Interviewer: The target is holo-[acyl-carrier-protein] synthase from Chloroflexota: MKIASGVDLVEIERFESALSRHGNRLLERVFTTAELEEAGNHPASLAARFAAKEAVAKALGTGIGPVSWREIEIRRGSARQPLLSLHGAAAQLSADLGLVHWSISLSHSQETAVAVAFAVGD

The starting antibody Fv, numbered sequentially along each chain, is: VH: EVQLQQSGPELVKPGASVKMSCKASGYDFTKYFLHWVKQKPGQGLEWIGFINAAVGWIKYNEKFKGKATLTSDKSSSTAYMELSSLTSKDSAVYYCARLVNEEDPWAYWGQGTTLTVSS VL: DVLMTQTPLSLPVSLGDQASISCRSSQSLEKSFFDTVLEWYLQKPGQSPKLLIYKISERASGVPDRFSGSGSGTDFTLKISRVEAEDLGVYYCFQGYKLPLTFGGGTKLEIK

Predicted starting complex, target first:
Amino acid sequence: MKIASGVDLVEIERFESALSRHGNRLLERVFTTAELEEAGNHPASLAARFAAKEAVAKALGTGIGPVSWREIEIRRGSARQPLLSLHGAAAQLSADLGLVHWSISLSHSQETAVAVAFAVGD
Amino acid sequence: EVQLQQSGPELVKPGASVKMSCKASGYDFTKYFLHWVKQKPGQGLEWIGFINAAVGWIKYNEKFKGKATLTSDKSSSTAYMELSSLTSKDSAVYYCARLVNEEDPWAYWGQGTTLTVSS
Amino acid sequence: DVLMTQTPLSLPVSLGDQASISCRSSQSLEKSFFDTVLEWYLQKPGQSPKLLIYKISERASGVPDRFSGSGSGTDFTLKISRVEAEDLGVYYCFQGYKLPLTFGGGTKLEIK
Repeated sequence: MKIASGVDLVEIERFESALSRHGNRLLERVFTTAELEEAGNHPASLAARFAAKEAVAKALGTGIGPVSWREIEIRRGSARQPLLSLHGAAAQLSADLGLVHWSISLSHSQETAVAVAFAVGD
Repeated sequence: EVQLQQSGPELVKPGASVKMSCKASGYDFTKYFLHWVKQKPGQGLEWIGFINAAVGWIKYNEKFKGKATLTSDKSSSTAYMELSSLTSKDSAVYYCARLVNEEDPWAYWGQGTTLTVSS
Repeated sequence: DVLMTQTPLSLPVSLGDQASISCRSSQSLEKSFFDTVLEWYLQKPGQSPKLLIYKISERASGVPDRFSGSGSGTDFTLKISRVEAEDLGVYYCFQGYKLPLTFGGGTKLEIK
């Protein structure tokens, strides 16, 4: 049985500062259109999704670089639960590592967003 | 060429409100955050907050919550700042600015709007 | 909040002198996400601030090479190798690492 995990913390005011300087092109590079529509005017929700992308990349063993931000998509299910969709290089790497089942969780306070990612396979 | 054109000087009495404008040209207004900065005479620079017209994202420095209100109008590519309950402490030059980003490593500042609050 | 402390507050010089301005942050300004968020601005009398240096040491377009920036962590420096009359004014350091965005208190470069 294979197990992988990742965790990431994002200080919301640092995340907001970076976005405020770089503009909406940075938002579009990090997030899919669907992610922006679901979290658009909630900086804490965007920061939590950013943390989730980092956590998944850590669980894949590479960090962001070999896999891109948009290849790790965090959607909202009908029960408001986070849903992970892997695309492109991220999906291929997950398959190559034999990581079949993923579970993610996100949370935030006024100041910090956190995300954890777990993956298991045979 | 990127330009930020601010509204003209204002002379107002204590207790009033004022709304000043910053009209952007030479770029897509909806793609960037616009920041506001205060400078009292002979003093330094103080960040007020930012606005992003595309997603409606607004953030204030805690010192200016309740004092400043940021809005924008996409159709005219214009950002606005309203200052309420004016006192002599609000007398300053106010700037709008677009900060350095990865595509254009330059900062663009408006010419400033001078606000004088006198009794 | 990240406090930015500049020294000196006033820097009298003769034309052609070397000048050095210090900026210290209350928190380390480590690389954040995509870039390092320390900048230097010059404000000439009657004008709005103008960018000189971004990412600690990168000169903005059109800025002469007599301006240089350096530093890391909490300590940053702007140097002018030969002061010219057009360099006179107030210099501000600026951090974009964390909200609220903050400026140093300013350093007035003036003829002694």

Designer: Structures and binding changes alike are computed rather than measured, each change reflecting how a structure prediction model rates that variant's interface.

Interviewer: What happens with heavy H35T?

Designer: Heavy His35 rests against the target's Ser20 and hydrogen-bonds to its backbone. The swap is predicted to diminish binding. Threonine makes no lasting target contact, probably because it is too short to reach.

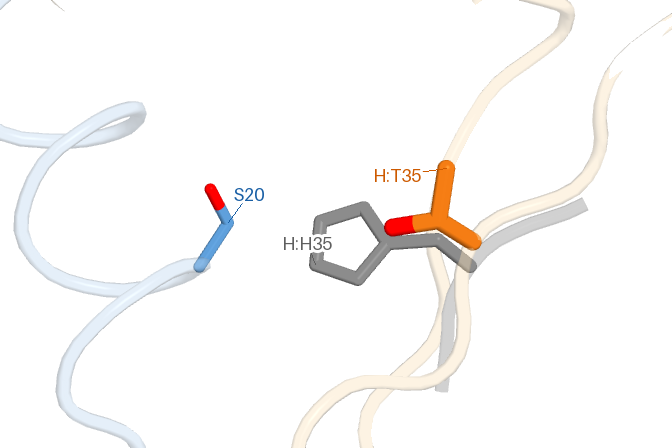
Heavy H35T beside target Ser20, with the old side chain gray, the new one orange and target residues blue. Throughout, dashed lines are the polar contacts of just the one model drawn; a bond that most other predictions lack is treated as absent in the text.

Interviewer: And light F94L?

Designer: Light Phe94 only grazes the target's Arg21. Predicted binding is about level with the start. Leucine grazes it too, suggesting that the ring matters little, and we keep the starting design.

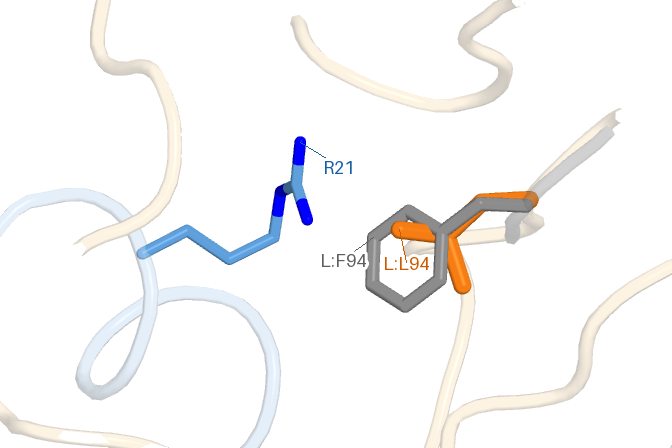
Light F94L near target Arg21.

Interviewer: What about heavy G56N with light L101Q?

Designer: Heavy Gly56 has no steady target contact, and light Leu101 just brushes the target's Ser17. This mutant is predicted to bind more tightly and becomes the running best. Light Gln101 hydrogen-bonds to target Ser17 and Ser20, while heavy Asn56 skims target Asn41. An amide plausibly suits those serines better than a hydrocarbon does, though neither swap is tested alone.

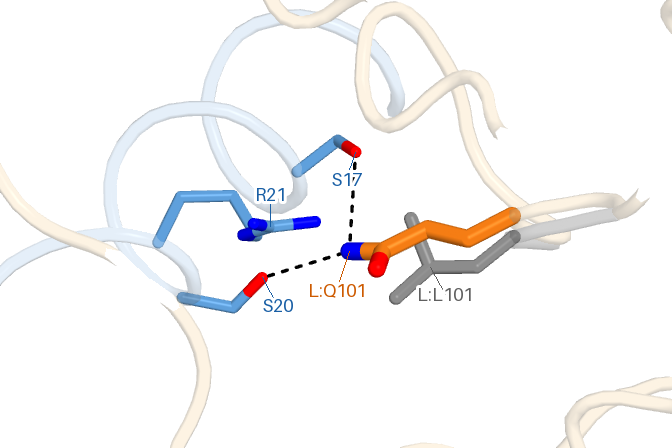
Light L101Q with target Ser17, Ser20 and Arg21.

Interviewer: How does heavy Y32A with light L99Y fare?

Designer: Heavy Tyr32 lies against target Gly23. Light Leu99 covers target Glu13, Glu16 and Ser17, sharing a backbone hydrogen bond with Glu13. The result is a large predicted loss. Alanine retains only faint contact. Light Tyr99 covers the same residues but trades that bond for one to Glu16's backbone, and light Lys98 loses its salt bridge to target Glu11. The bulkier ring may shift the loop, but either swap could be responsible.

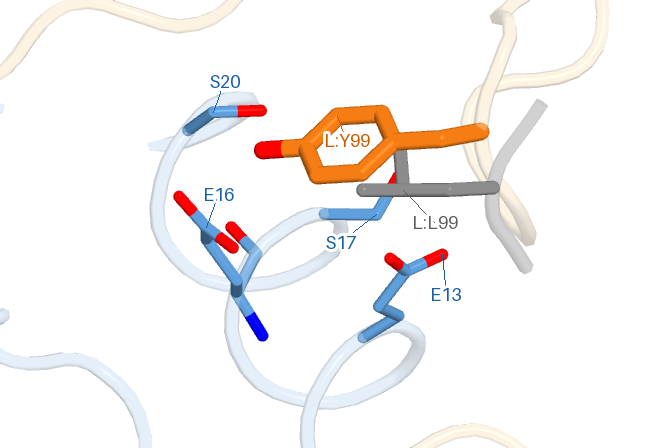
Light L99Y with target Glu13, Glu16, Ser17 and Ser20.

Interviewer: And heavy V100F with light Q101E?

Designer: Heavy Val100 is marginally in contact with target Arg21, and light Gln101 bonds to the two serines. The pair scores below the running best. Phenylalanine stays marginal and glutamate keeps both bonds, so the contacts don't explain the drop.

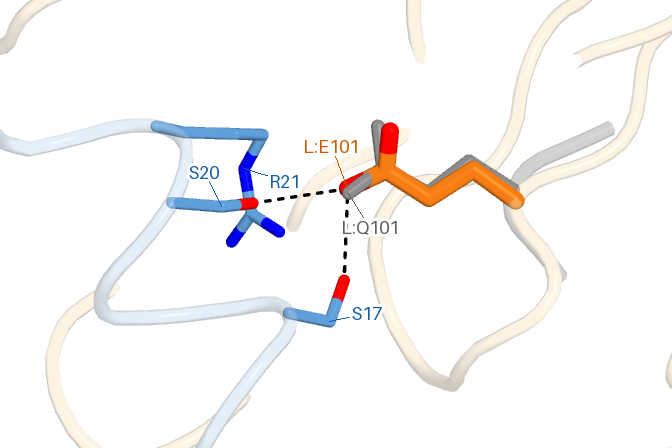
Light Q101E with target Ser17, Ser20 and Arg21.

Interviewer: What comes of light F34V/Y97S?

Designer: Light Phe34, in CDR-L1, nestles among the target's Ala18, Leu19, His22, Leu26, Val30, Phe50 and Trp69. Light Tyr97 leans on target Arg14 and hydrogen-bonds to it. The combination is computed to be unfavorable. Valine reaches only Ala18 and His22, and serine loses the Arg14 bond. Both side chains are probably too small, though their effects can't be separated.

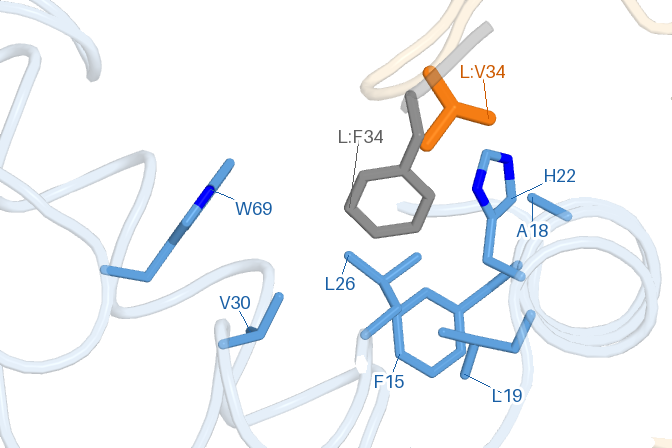
Light F34V with target Phe15, Ala18, Leu19, His22, Leu26, Val30 and Trp69.

Interviewer: What about heavy V100P with light V37F?

Designer: Both valines meet target Arg21, the heavy one only faintly. Together the swaps bring a predicted gain and give the new running best. Light Phe37 spreads across target Ala18, Arg21 and His22. Heavy Pro100's backbone hydrogen-bonds to Arg21, and heavy Asn101 now bonds to that arginine's backbone. The ring may fill spare room while proline steadies CDR-H3, but the credit belongs to the pair.

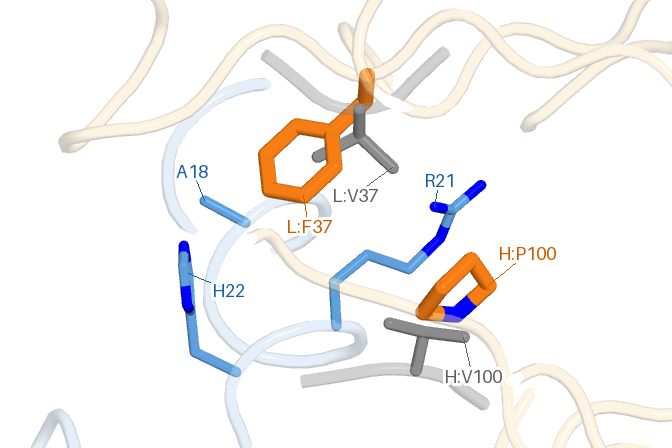
Light V37F and heavy V100P with target Ala18, Arg21 and His22.

Interviewer: And heavy N52F?

Designer: Heavy Asn52, in CDR-H2, hydrogen-bonds to target Asn24. The swap is predicted to boost binding, so it joins the running best. Phenylalanine gives up the bond but lies against target Asn24 and Leu27, and nearby heavy Asn56 gains a backbone hydrogen bond to target Asn41. Covering a hydrophobic leucine appears to be worth more than the original polar contact.

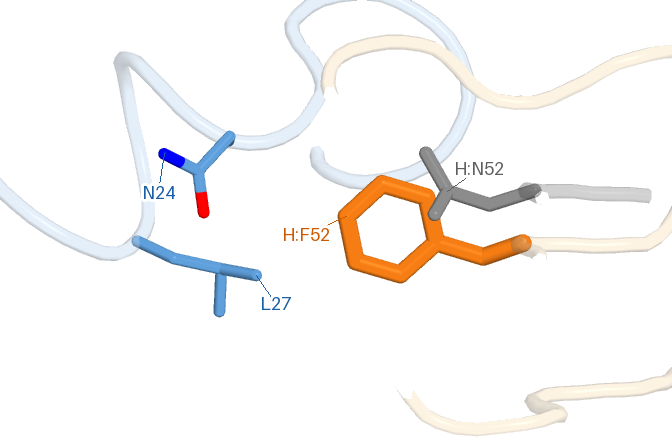
Heavy N52F with target Asn24 and Leu27.

Interviewer: How does light Q95F/Y97E do?

Designer: Light Gln95 brushes target Arg21, while light Tyr97 holds target Arg14. This mutant is predicted to bind far more weakly. The phenylalanine finds no steady partner, and the glutamate, despite its complementary charge, leaves Arg14 for target His22. Heavy Lys31 also loses its hold on target Asn24, suggesting that the pair shifts how the whole antibody sits.

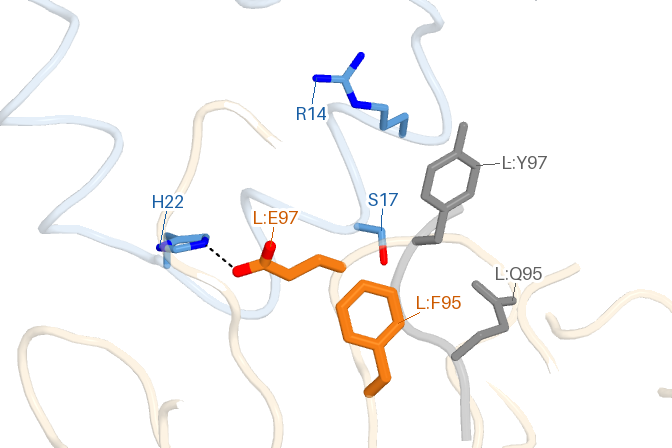
Light Y97E and Q95F with target Arg14, Ser17 and His22.

Interviewer: What does light G96A do?

Designer: Light Gly96 hydrogen-bonds through its backbone to target Ser17. Alanine there brings a predicted loss. It keeps the bond and adds contact with target Arg21, but heavy Lys31 and Phe33 lose contact with target Asn24 and Gly23, respectively. Even a methyl group may be enough to nudge this close fit out of place.

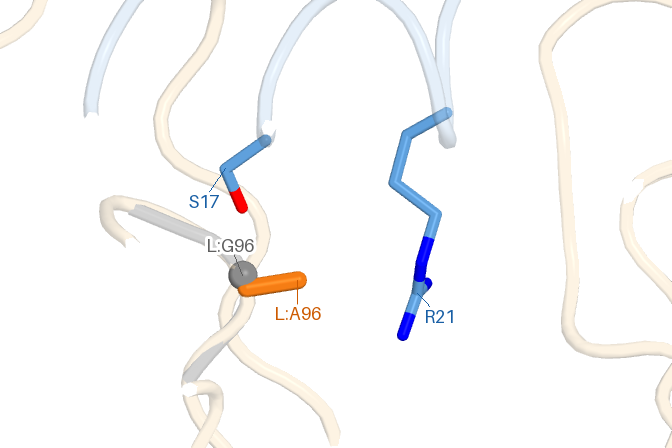
Light G96A with target Ser17 and Arg21.

Interviewer: And light F33W/K98R?

Designer: Light Phe33 touches the target's Phe50. Light Lys98 forms a salt bridge with target Glu11 and lies along Glu13 and Arg14. Predicted binding is essentially unchanged, so the running best stands. Tryptophan adds target Val10, Arg14 and Phe15, while arginine keeps the bridge but puts its positive charge near Arg14. Extra packing and repulsion may cancel, or both may matter little.

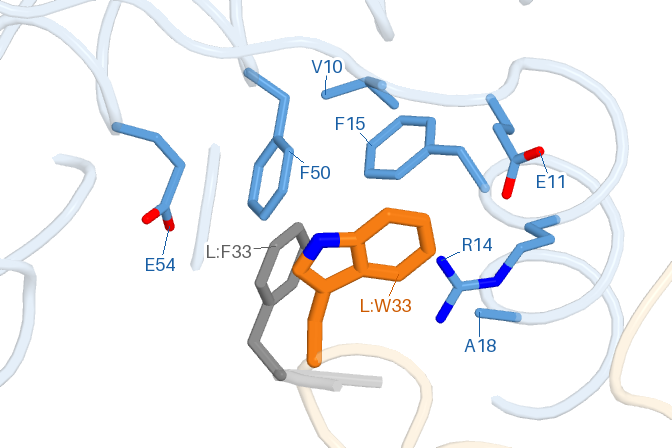
Light F33W with target Val10, Glu11, Arg14, Phe15, Ala18, Phe50 and Glu54.

Interviewer: What about light E39L?

Designer: Light Glu39 forms a salt bridge with target Arg21. The mutant scores far below the running best. Leucine has no stable target contact, and heavy Pro100 and light Gln101 lose their hydrogen bonds to Arg21. Light Asp35 picks up a bridge to it, which apparently doesn't compensate. The glutamate likely both balances the arginine's charge and positions it for other partners.

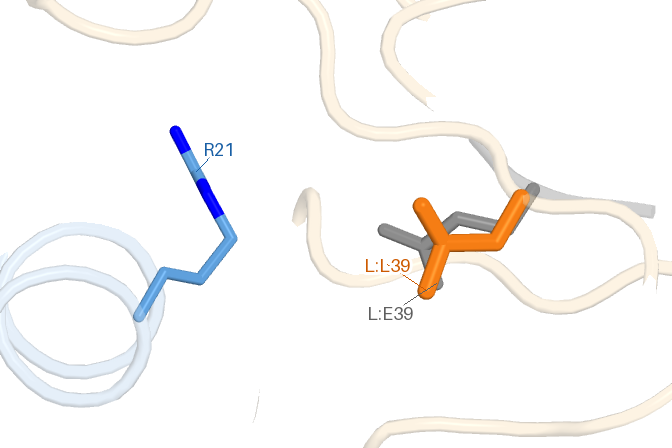
Light E39L near target Arg21.

Interviewer: And heavy F33L?

Designer: Heavy Phe33, in CDR-H1, lies over target Leu19, Ser20 and Gly23. The swap is computed to be strongly unfavorable. Leucine retains only Ser20, and heavy Lys31 and His35 lose their hydrogen bonds to the target's backbone. A flat ring probably fits the surface beside that glycine better than a branched side chain.

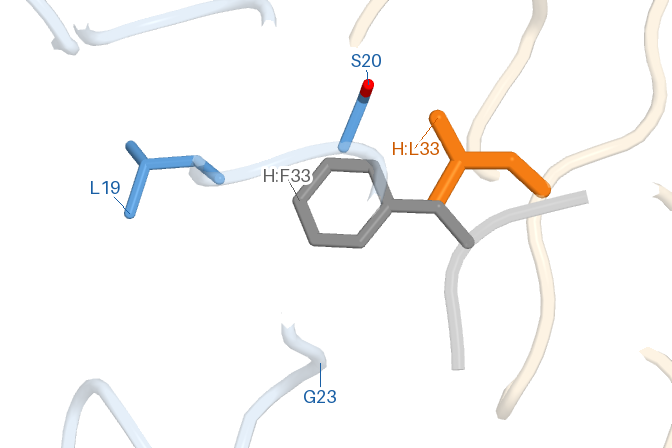
Heavy F33L with target Leu19, Ser20 and Gly23.

Interviewer: How about heavy F33Y?

Designer: It replaces the same phenylalanine over target Leu19, Ser20 and Gly23. Tyrosine is predicted to diminish binding, though less than leucine. It keeps all those contacts, but heavy Phe52 loses target Leu27, and heavy Asn56 loses its bond to target Asn41. The added hydroxyl may displace CDR-H2, so a ring alone seems insufficient.

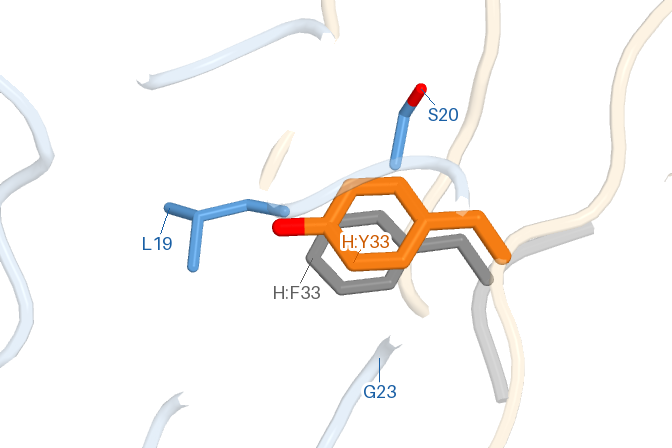
Heavy F33Y with target Leu19, Ser20 and Gly23.

Interviewer: Which design comes out best overall?

Designer: The one carrying heavy N52F/G56N/V100P and light V37F/L101Q, predicted to bind far more tightly than the start: VH: EVQLQQSGPELVKPGASVKMSCKASGYDFTKYFLHWVKQKPGQGLEWIGFIFAAVNWIKYNEKFKGKATLTSDKSSSTAYMELSSLTSKDSAVYYCARLPNEEDPWAYWGQGTTLTVSS VL: DVLMTQTPLSLPVSLGDQASISCRSSQSLEKSFFDTFLEWYLQKPGQSPKLLIYKISERASGVPDRFSGSGSGTDFTLKISRVEAEDLGVYYCFQGYKLPQTFGGGTKLEIK

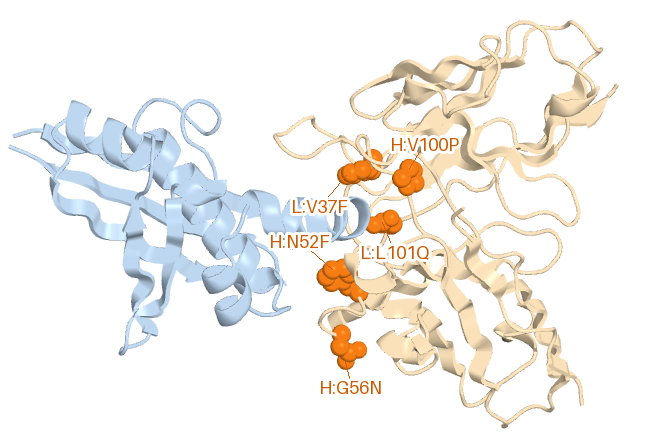
The final complex, with the target pale blue, the binder pale orange and side chains that differ from the start as orange spheres.

Interviewer: What does this target want from a binder?

Designer: The predictions favor a close fit along the target's helical stretch from Glu13 to Arg29. Its Arg21 wants an acidic partner at light 39, and its Ser17 and Ser20 pair well with glutamine at light 101 and histidine at heavy 35. Phenylalanine suits heavy 33 over target Gly23 and heavy 52 against target Leu27, while heavy Trp57 covers target Leu19, Pro43 and Leu46. With less certainty, since the swaps come in pairs, the predictions also favor aromatics at light 34, 37 and 97, leucine at light 99 and proline at heavy 100.

They argue against removing the charge at light 39, shortening heavy His35, enlarging light Gly96, or replacing heavy Phe33 with leucine or tyrosine. An added contact is unlikely to help if it unseats others.